# Designing an antibody Fv against the YdaS antitoxin

The target is YdaS, the antitoxin of the YdaST toxin-antitoxin system of Enterobacteriaceae.

Target sequence: MTLEDDKKAALKLAGHALYGERWQTELGRELGLSDGRRIRQWLSGDRNIPEGVMKDISRLLAEKKLEIERVIAGFPQIPD

Starting Fv, numbered sequentially along each chain: VH: EVQLVESGGGLVQPGGSLRLSCAASGYNIGLLETHWVRQAPGKGLEWVARVLPLRGSTSYNQKFKGRFTLSVDNSKNTAYLQMNSLRAEDTAVYYCARGSLDWWGQGTLVTVSS VL: DIQMTQSPSSLSASVGDRVTITCRSSQSSPFWILFLLLHWYQQKPGKAPKLLIYTASILMSGVPSRFSGSGSGTDFTLTISSLQPEDFATYFCSQDGTDPITFGQGTKVEIK

Predicted complex (target, then binder):
């Protein structure tokens, strides 16, 4: 796989992990995009995904992971 | 209140075995990763292994060549590090830590010496 | 394995000084860039490490604002803007983007 193909795959996986089915709209909002057009251009290959976007997504995933772990750690202990 | 308490450290001869325990309280150990990290006296930190009980997956630092085995007993809310064929260079304080290494126990000292 | 190299290995400073510690990783793979994340820990003698900064720049709860982190790719810094007596400790960076998780060798910050 090429570097750009790796970025596209990572973008899709991260988007779904962060936001579910409507991830393109939600990620676009998070990145300050007015609509989903730029994300579609990245996925189609019409434009390369900027390194800064990949770094932002990595940070968002790490923040989500930590938040989820904190929630899990506080979850009530319920007997099986 | 979250706590991780390591135990089972002590003095052991080269070639011997030792099992360390990491008892968790305040959260379900089965839902988060547990890591073991060691620190030789006056030295830096060295990652040993991790387990994610939810998926049954483990990962080990290849430096230890299968001498160490990590397991979890969910009924006791405890993780274990089985250490075999111990060498002098394994002398260290062994810490357990959870998840993104955001919470650590206070460590248990393992001394491997004749 | 990804090697994490800190600089300096030790430093002496006075209360009120600005302190900067650097950490460099041996590689940054494009596929791993999403998960090659750098964290900073503080360790005082006889104690376990304490996570200070998550993902290069996010301060953990209860960490004073004089601590800050920055960087990207392979080069990262930890800055203490005005050193306080409780900040004399050893600081470690780590990466957890790929196994084995690896730590820098540590930077000991001592009283001048």
């Amino acid at each position: 796989m090429t570097l750009e193909d790796d970025k596209k795959a990572a973008l899709k996986l991260a988007g779904h992990a962060l936001y579910g089915e409507r991830w393109q709209t939600e990620l676009g909002r998070e990145l300050g995009l007015s609509d989903g057009r730029r994300i579609r251009q990245w996925l189609s290959g019409d434009r390369n995904i900027p390194e800064g976007v990949m770094k932002d997504i990595s940070r968002l995933l790490a923040e989500k992971k930590l938040e989820i772990e904190r929630v899990i750690a506080g979850f009530p202990q319920i007997p099986d | 209140e979250v706590q991780l308490v390591e135990s089972g450290g002590g003095l052991v001869q080269p070639g011997g075995s030792l099992r360390l325990s990491c008892a968790a309280s305040g959260y379900n150990i089965g839902l988060l990763e547990t890591h073991w990290v060691r620190q030789a006296p006056g030295k830096g930190l060295e990652w040993v292994a991790r387990v994610l009980p939810l998926r049954g997956s483990t990962s080990y630092n290849q430096k230890f060549k299968g001498r160490f085995t990590l397991s979890v007993d969910n009924s006791k809310n405890t993780a274990y590090l089985q250490m075999n064929s111990l060498r002098a260079e394994d002398t260290a304080v062994y810490y357990c830590a959870r998840g993104s290494l955001d919470w650590w126990g206070q460590g248990t000292l393992v001394t491997v010496s004749s | 394995d990804i090697q994490m190299t800190q600089s300096p290995s030790s430093l002496s400073a006075s209360v009120g000084d600005r302190v900067t510690i650097t950490c460099r990783s041996s590689q940054s793979s494009p596929f791993w860039i999403l998960f090659l994340l750098l964290h900073w820990y503080q360790q005082k003698p006889g104690k376990a490490p304490k996570l200070l900064i998550y993902t290069a720049s996010i301060l953990m709860s209860g960490v004073p604002s004089r601590f800050s982190g920055s960087g990207s790719g392979t080069d990262f810094t930890l800055t203490i803007s005005s050193l306080q007596p409780e900040d004399f400790a050893t600081y470690f960076c780590s990466q957890d983007g790929t196994d084995p998780i690896t730590f820098g060798q540590g930077t000991k910050v001592e009283i001048k």

Every structure and every effect on binding described here is predicted by computer, not measured.

## VL F31N

What happens when an aromatic side chain gives way to a small amide? F31 in CDR-L1 has no assignable partners, because the starting Fv cannot be reliably placed on the target. The substitution is computed to be neutral. N31 finds no consistent contact, and the starting design remains the baseline.

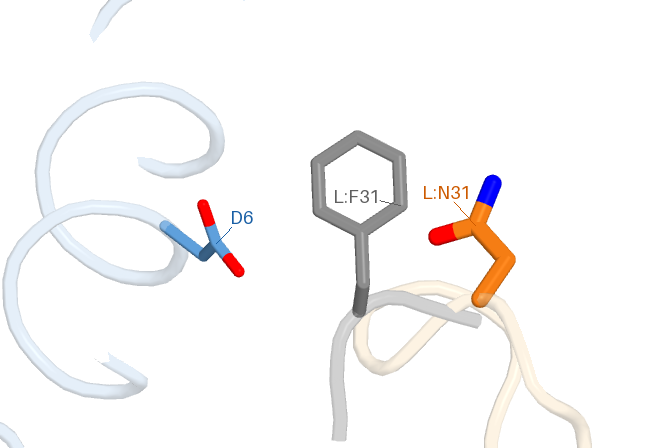
VL F31N near target D6, with the old side chain in gray, the new one in orange and target residues in blue. The close-ups each come from a single predicted structure, whose polar contacts are dashed; a bond that most other predictions lack is treated as absent in the text.

## VH D102E

Does a longer acidic side chain matter in CDR-H3, where D102 has no known partner? The computed effect is negligible, and the baseline stands. Glutamate carries the same charge one carbon farther out, and the binding mode stays unresolved.

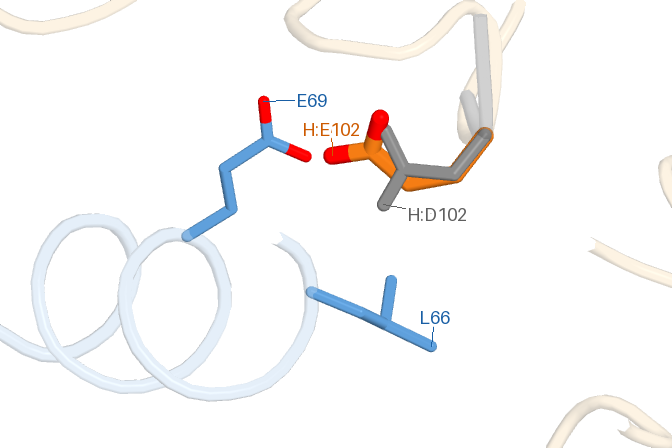
VH D102E with target L66 and E69.

## VL P30A

What if CDR-L1 is given more freedom? P30, whose contacts are also undefined, restricts the backbone in a way alanine does not. The prediction is essentially unchanged. The Fv still lacks a dependable position on the target, and proline stays.

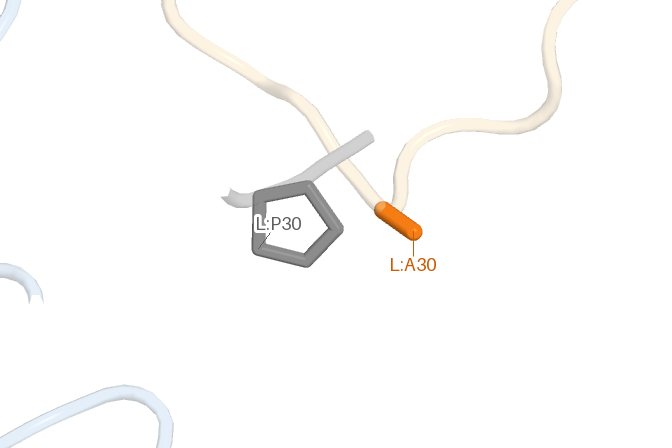
VL P30A, with the old binder laid onto the new pose and no target residue near enough to draw.

## VL L34T

How does a smaller, more polar residue fare in place of CDR-L1's L34, which has no established contacts? It is computed to be neither favorable nor unfavorable. T34 does not engage the target consistently and is not adopted.

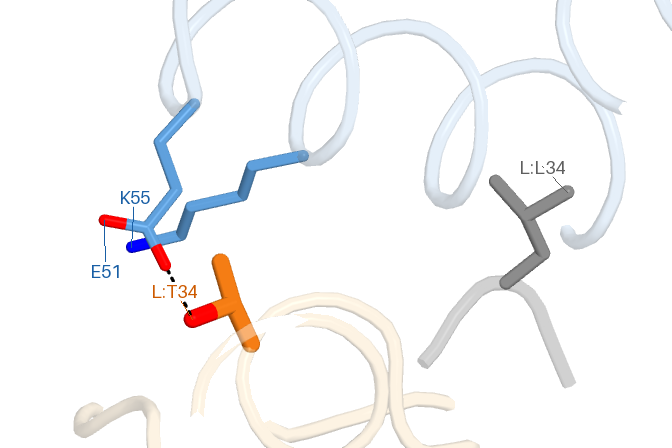
VL L34T beside target E51 and K55, with the old binder laid onto the new pose.

## VH G99S

Would a hydroxyl group make a difference in CDR-H3? G99 has no side chain and no identifiable partner. Serine is computed to be neutral here. With the complex still uncertain, no interaction can be assigned to it, and the baseline keeps glycine.

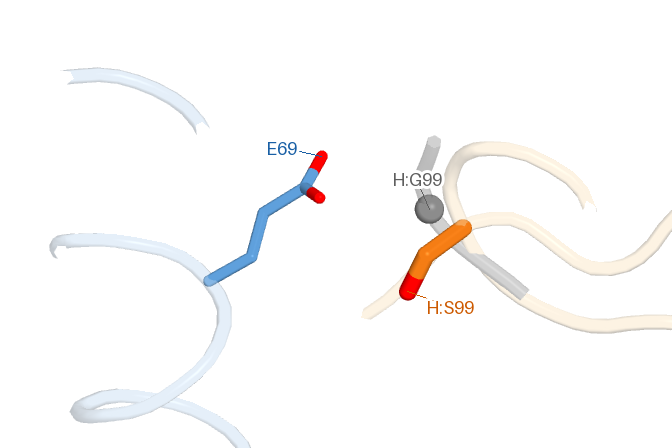
VH G99S near target E69.

## VL L34E

And what of a negative charge at L34, still without a defined partner? This too leaves the prediction about where it was, so leucine stays. The binding mode remains unsettled, which means these neutral results say little about what a formed interface would tolerate.

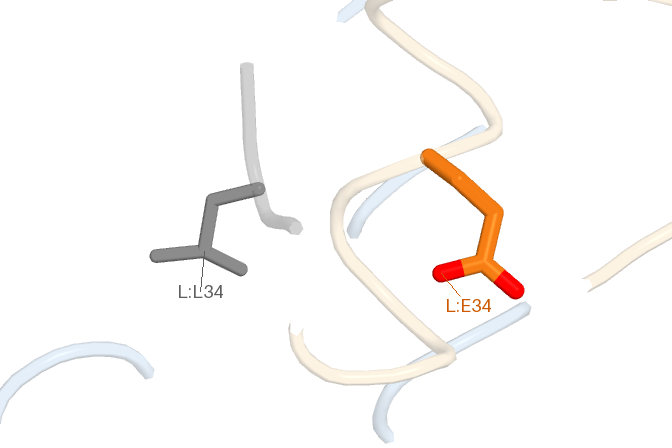
VL L34E, with the old binder laid onto the new pose and no target residue in range.

## VH G26I/N28Q

What follows when CDR-H1 receives both a branched hydrophobic residue and a longer amide? Neither G26 nor N28 has reliable contacts beforehand. The pair is computed to be favorable and becomes the baseline.

The backbone of I26 hydrogen-bonds to target Q77, and Q28 brushes the same residue. CDR-H1 may have found a foothold on the loop near the target's C-terminus. The credit cannot be divided between the substitutions, and a backbone bond does not in itself require isoleucine.

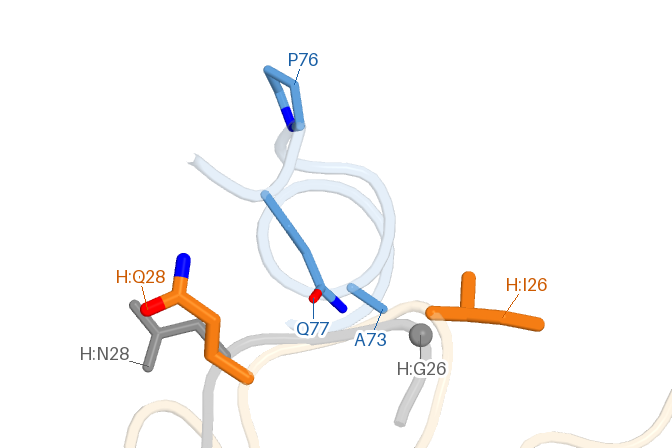
VH G26I/N28Q with target A73, P76 and Q77.

## VL T55A

How much can trimming a residue at the edge of contact do? T55 in CDR-L2 only grazes target R59, A62 and E63. Alanine is computed to be strongly favorable, and this design is the new baseline.

A55 itself just touches target A62, but the Fv shifts. VH L32 now meets target A73, VL F31 meets K55 and VL L36 meets S58. In exchange, VH D102 leaves target L66, and VL Y54 loses a hydrogen bond to the backbone of A62. Threonine's branched side chain probably obstructed a better seating against the helix.

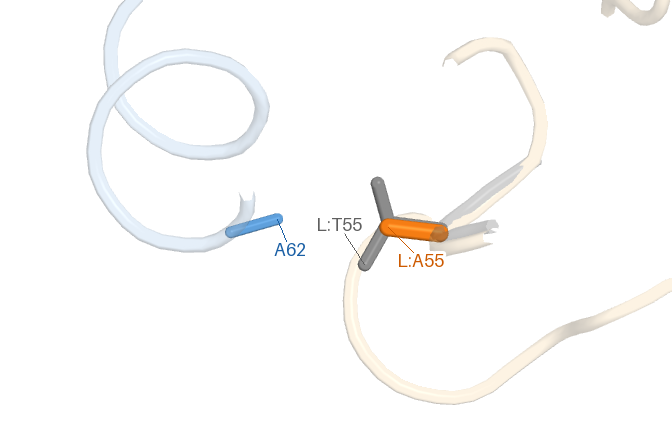
VL T55A next to target A62, with the old binder laid onto the new pose.

## VH D102R

What does reversing a charge in CDR-H3 do? In the current baseline, D102 has no persistent contact with the target. The computed result is neutral, and aspartate is retained.

Yet R102 forms a salt bridge with target E69, rests against L66 and hydrogen-bonds to its backbone. VH Q28 also reaches target I78, and VH W103 reaches E69 and A73. These contacts do not explain the flat result, though the cost of desolvating and immobilizing arginine might offset them.

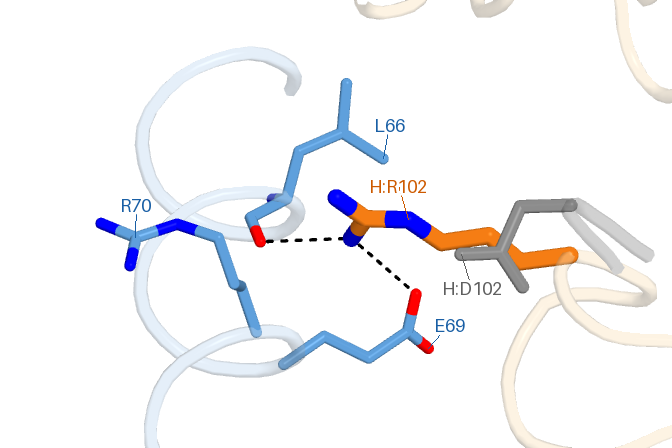
VH D102R with target L66, E69 and R70.

## VL Y54W

Is one aromatic ring as good as another? The framework residue Y54 lies against target A62 and L66 and hydrogen-bonds to K65. Tryptophan is computed to be strongly unfavorable, so tyrosine stays.

W54 touches all three residues and bonds to the backbone of A62, but the hydrogen bond to K65 is gone. Tyrosine's hydroxyl can accept a bond from lysine, whereas the indole NH can only donate. That difference, perhaps with the added bulk, is the likely cause.

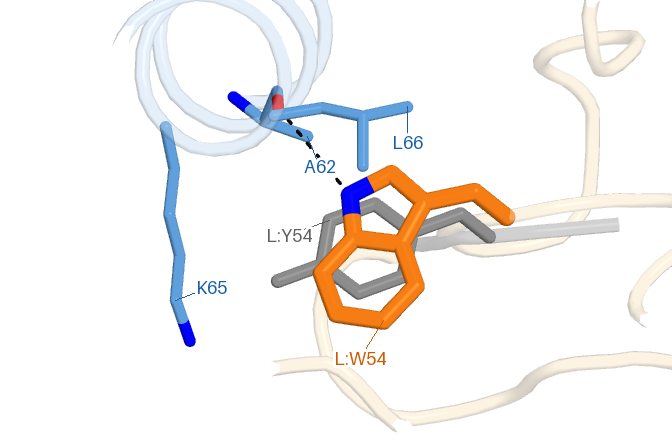
VL Y54W with target A62, K65 and L66.

## VL I58R

Should a residue facing a glutamate be hydrophobic or positive? I58 in CDR-L2 sits across target R59, A62 and E63. Arginine proves strongly unfavorable in the computation and is discarded.

R58 does form a salt bridge with target E63, but it gives up R59 and A62, and the Fv moves. VH D102 regains target L66, while VL F31 loses K55 and VL Y54 loses its bond to K65. Compact nonpolar packing seems to matter more here than an ion pair, and target R59 may also repel the new charge.

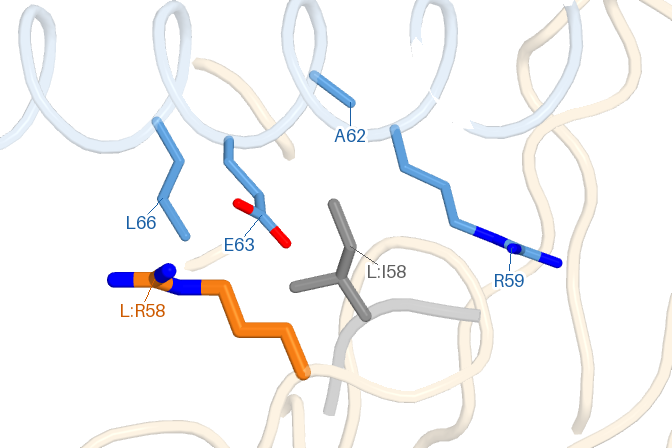
VL I58R with target R59, A62, E63 and L66.

## VL P30I/F31L

Can aliphatic side chains stand in for two rings in CDR-L1? P30 contacts target L3, and F31 rests against E51 and K55. Together the substitutions are computed to be highly unfavorable, and the baseline is unchanged.

Neither new residue holds a contact, and a new bond from the backbone of VH Y27 to target Q77 evidently does not compensate. The loop may depend on proline's rigidity, phenylalanine's flat face or both; this design cannot tell them apart.

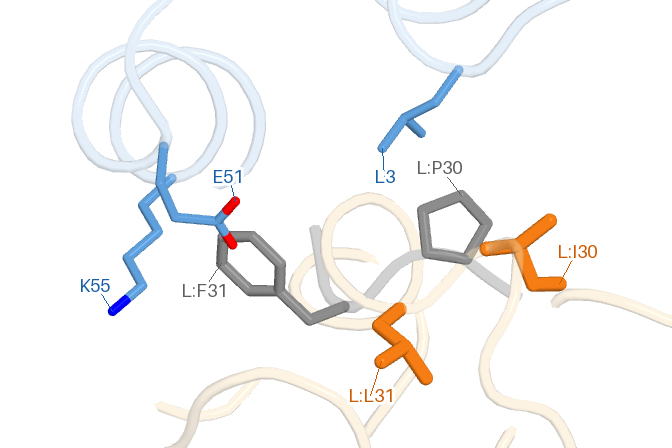
VL P30I/F31L with target L3, E51 and K55.

## VH Q28R and VL F31P

What happens when both ends of the interface change? VH Q28 hydrogen-bonds to the backbone of target P76 and leans on Q77, while VL F31 covers E51 and K55. The combination is computed to be unfavorable and is dropped.

R28 keeps target Q77 but loses the hydrogen bond. P31 only skims target E51 and leaves K55, although VL W32 picks up E51. Either loss could account for the decline.

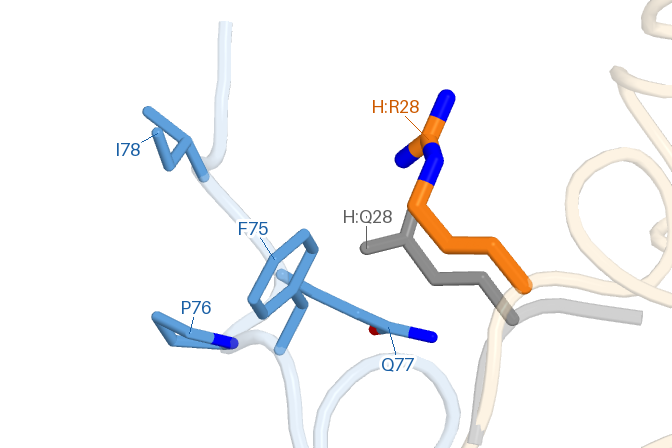
VH Q28R, from the design that also carries VL F31P, with target F75, P76, Q77 and I78.

## VL W32Q

Can a flexible amide do the work of an indole? W32 in CDR-L1 nestles against target K7 and M54, and its backbone hydrogen-bonds to S58. The computed effect is strongly unfavorable, and tryptophan is kept.

Q32 has no stable contact, and VL F31 loses target K55 as well. New hydrogen bonds appear from VH Q28 to the backbone of target F75 and from VL S57 to R59, but they fall short. The broad ring probably anchors the loop, since even the backbone bond disappears without it.

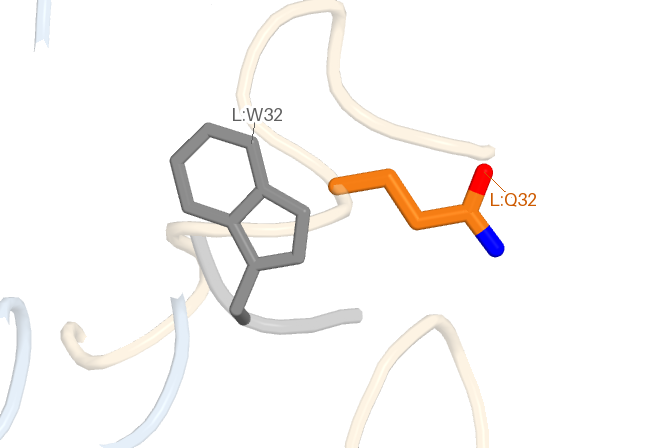
VL W32Q, with the old binder laid onto the new pose and no target residue close enough to show.

## VH L32G

What does removing a side chain from CDR-H1 do? L32 fits against target E69, I72 and A73. Glycine is computed to be very unfavorable, so the baseline keeps leucine.

G32 retains only a faint touch on target I72. VH L31 also loses I72 and VL I58 loses R59, though VH Q28 gains a bond to the backbone of F75. Leucine likely covers a hydrophobic patch on the helix, and glycine may both expose it and loosen the loop.

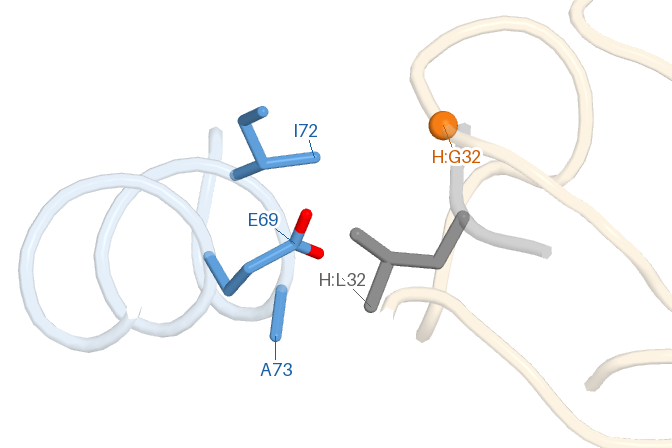
VH L32G with target E69, I72 and A73.

## VL F35Y

Does a hydroxyl change anything on F35, the CDR-L1 ring that lies along target K55? The substitution is computed to be neutral and is not carried forward. Y35 makes the same contact, and its hydroxyl apparently finds no useful partner.

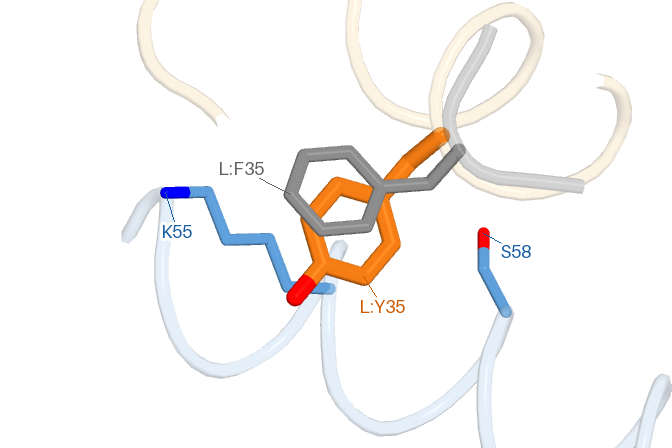
VL F35Y with target K55 and S58.

## VH Y27I and VL F31L

What if an aromatic residue in each chain becomes aliphatic? VH Y27 in CDR-H1 touches target A73, and VL F31 spans E51 and K55. This pair is computed to be unfavorable, leaving the baseline in place.

I27 still reaches target A73, and L31 keeps K55 but not E51. Smaller side chains may simply cover less surface. Every design replacing VL F31 in the formed interface has fared worse, but each carries a second substitution, so the ring's importance is only suggested.

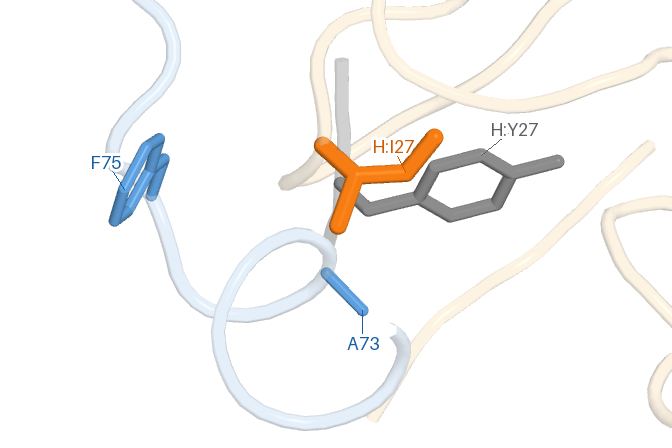
VH Y27I, from the design that also carries VL F31L, with target A73 and F75.

## VL F35M

How does a flexible chain compare with the rigid ring of F35, whose only partner is target K55? Methionine is computed to be favorable, and the design becomes the baseline.

M35 contacts both target K55 and S58, and VL W32 now reaches K55 too. An unbranched side chain can probably follow the helix and make room for the tryptophan in a way that neither phenylalanine nor tyrosine does.

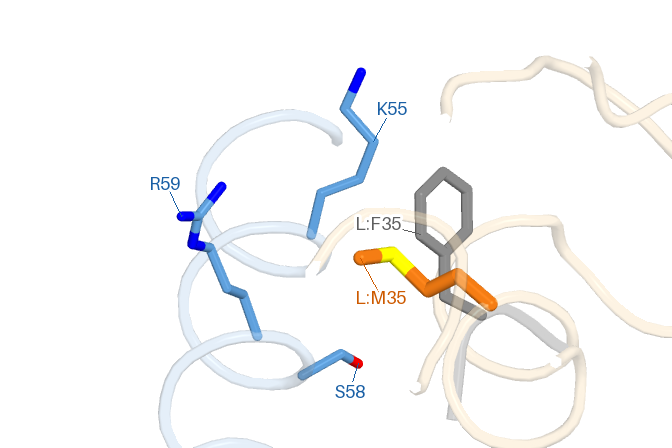
VL F35M with target K55, S58 and R59.

## The resulting design

The best design combines VH G26I/N28Q with VL F35M/T55A. Its predicted binding is far more favorable than that of the starting Fv, and its interface is modelled with confidence.

Final sequences: VH: EVQLVESGGGLVQPGGSLRLSCAASIYQIGLLETHWVRQAPGKGLEWVARVLPLRGSTSYNQKFKGRFTLSVDNSKNTAYLQMNSLRAEDTAVYYCARGSLDWWGQGTLVTVSS VL: DIQMTQSPSSLSASVGDRVTITCRSSQSSPFWILMLLLHWYQQKPGKAPKLLIYAASILMSGVPSRFSGSGSGTDFTLTISSLQPEDFATYFCSQDGTDPITFGQGTKVEIK

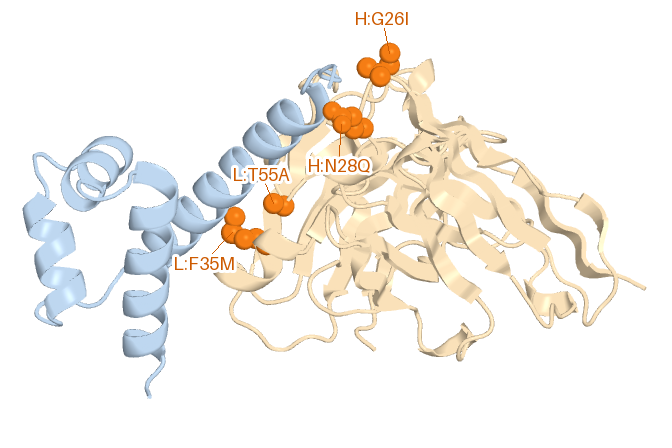
The whole final complex, with the target in pale blue, the binder in pale orange and the side chains that differ from the start as orange spheres.

## What this target wants from a binder

The predictions favor mostly nonpolar packing along the target's helical surface from M54 to A73, including against the hydrocarbon parts of its charged side chains. At one end, they favor a large aromatic at VL 32, where tryptophan contacts target K7, A10, M54 and K55. Flexible methionine suits VL 35, with VL L36 beside it on target S58. VL P30 and F31 seem worth keeping, though the evidence against replacing them comes from paired substitutions.

In the middle, the preference is for small alanine at VL 55, isoleucine at VL 58 over target R59, A62 and E63, and tyrosine at VL 54 to bond with K65. VL M60 adds contact with target L66.

At the other end, a hydrophobic side chain is favored at VH 32, which joins VH Y27 and L31 in covering target I72, A73 and F75. VH S100 hydrogen-bonds to target E69, and VH Q28 to the backbone of P76, although that glutamine is never tested alone.

The predictions argue against stripping the hydrophobic side chains from VL W32 or VH L32, swapping VL Y54 for tryptophan, and trading packing for a salt bridge at VL 58. Even replacing VH D102 with an arginine that pairs with nearby target E69 brings no computed gain. On this surface, close fit appears to count for more than added charge pairs.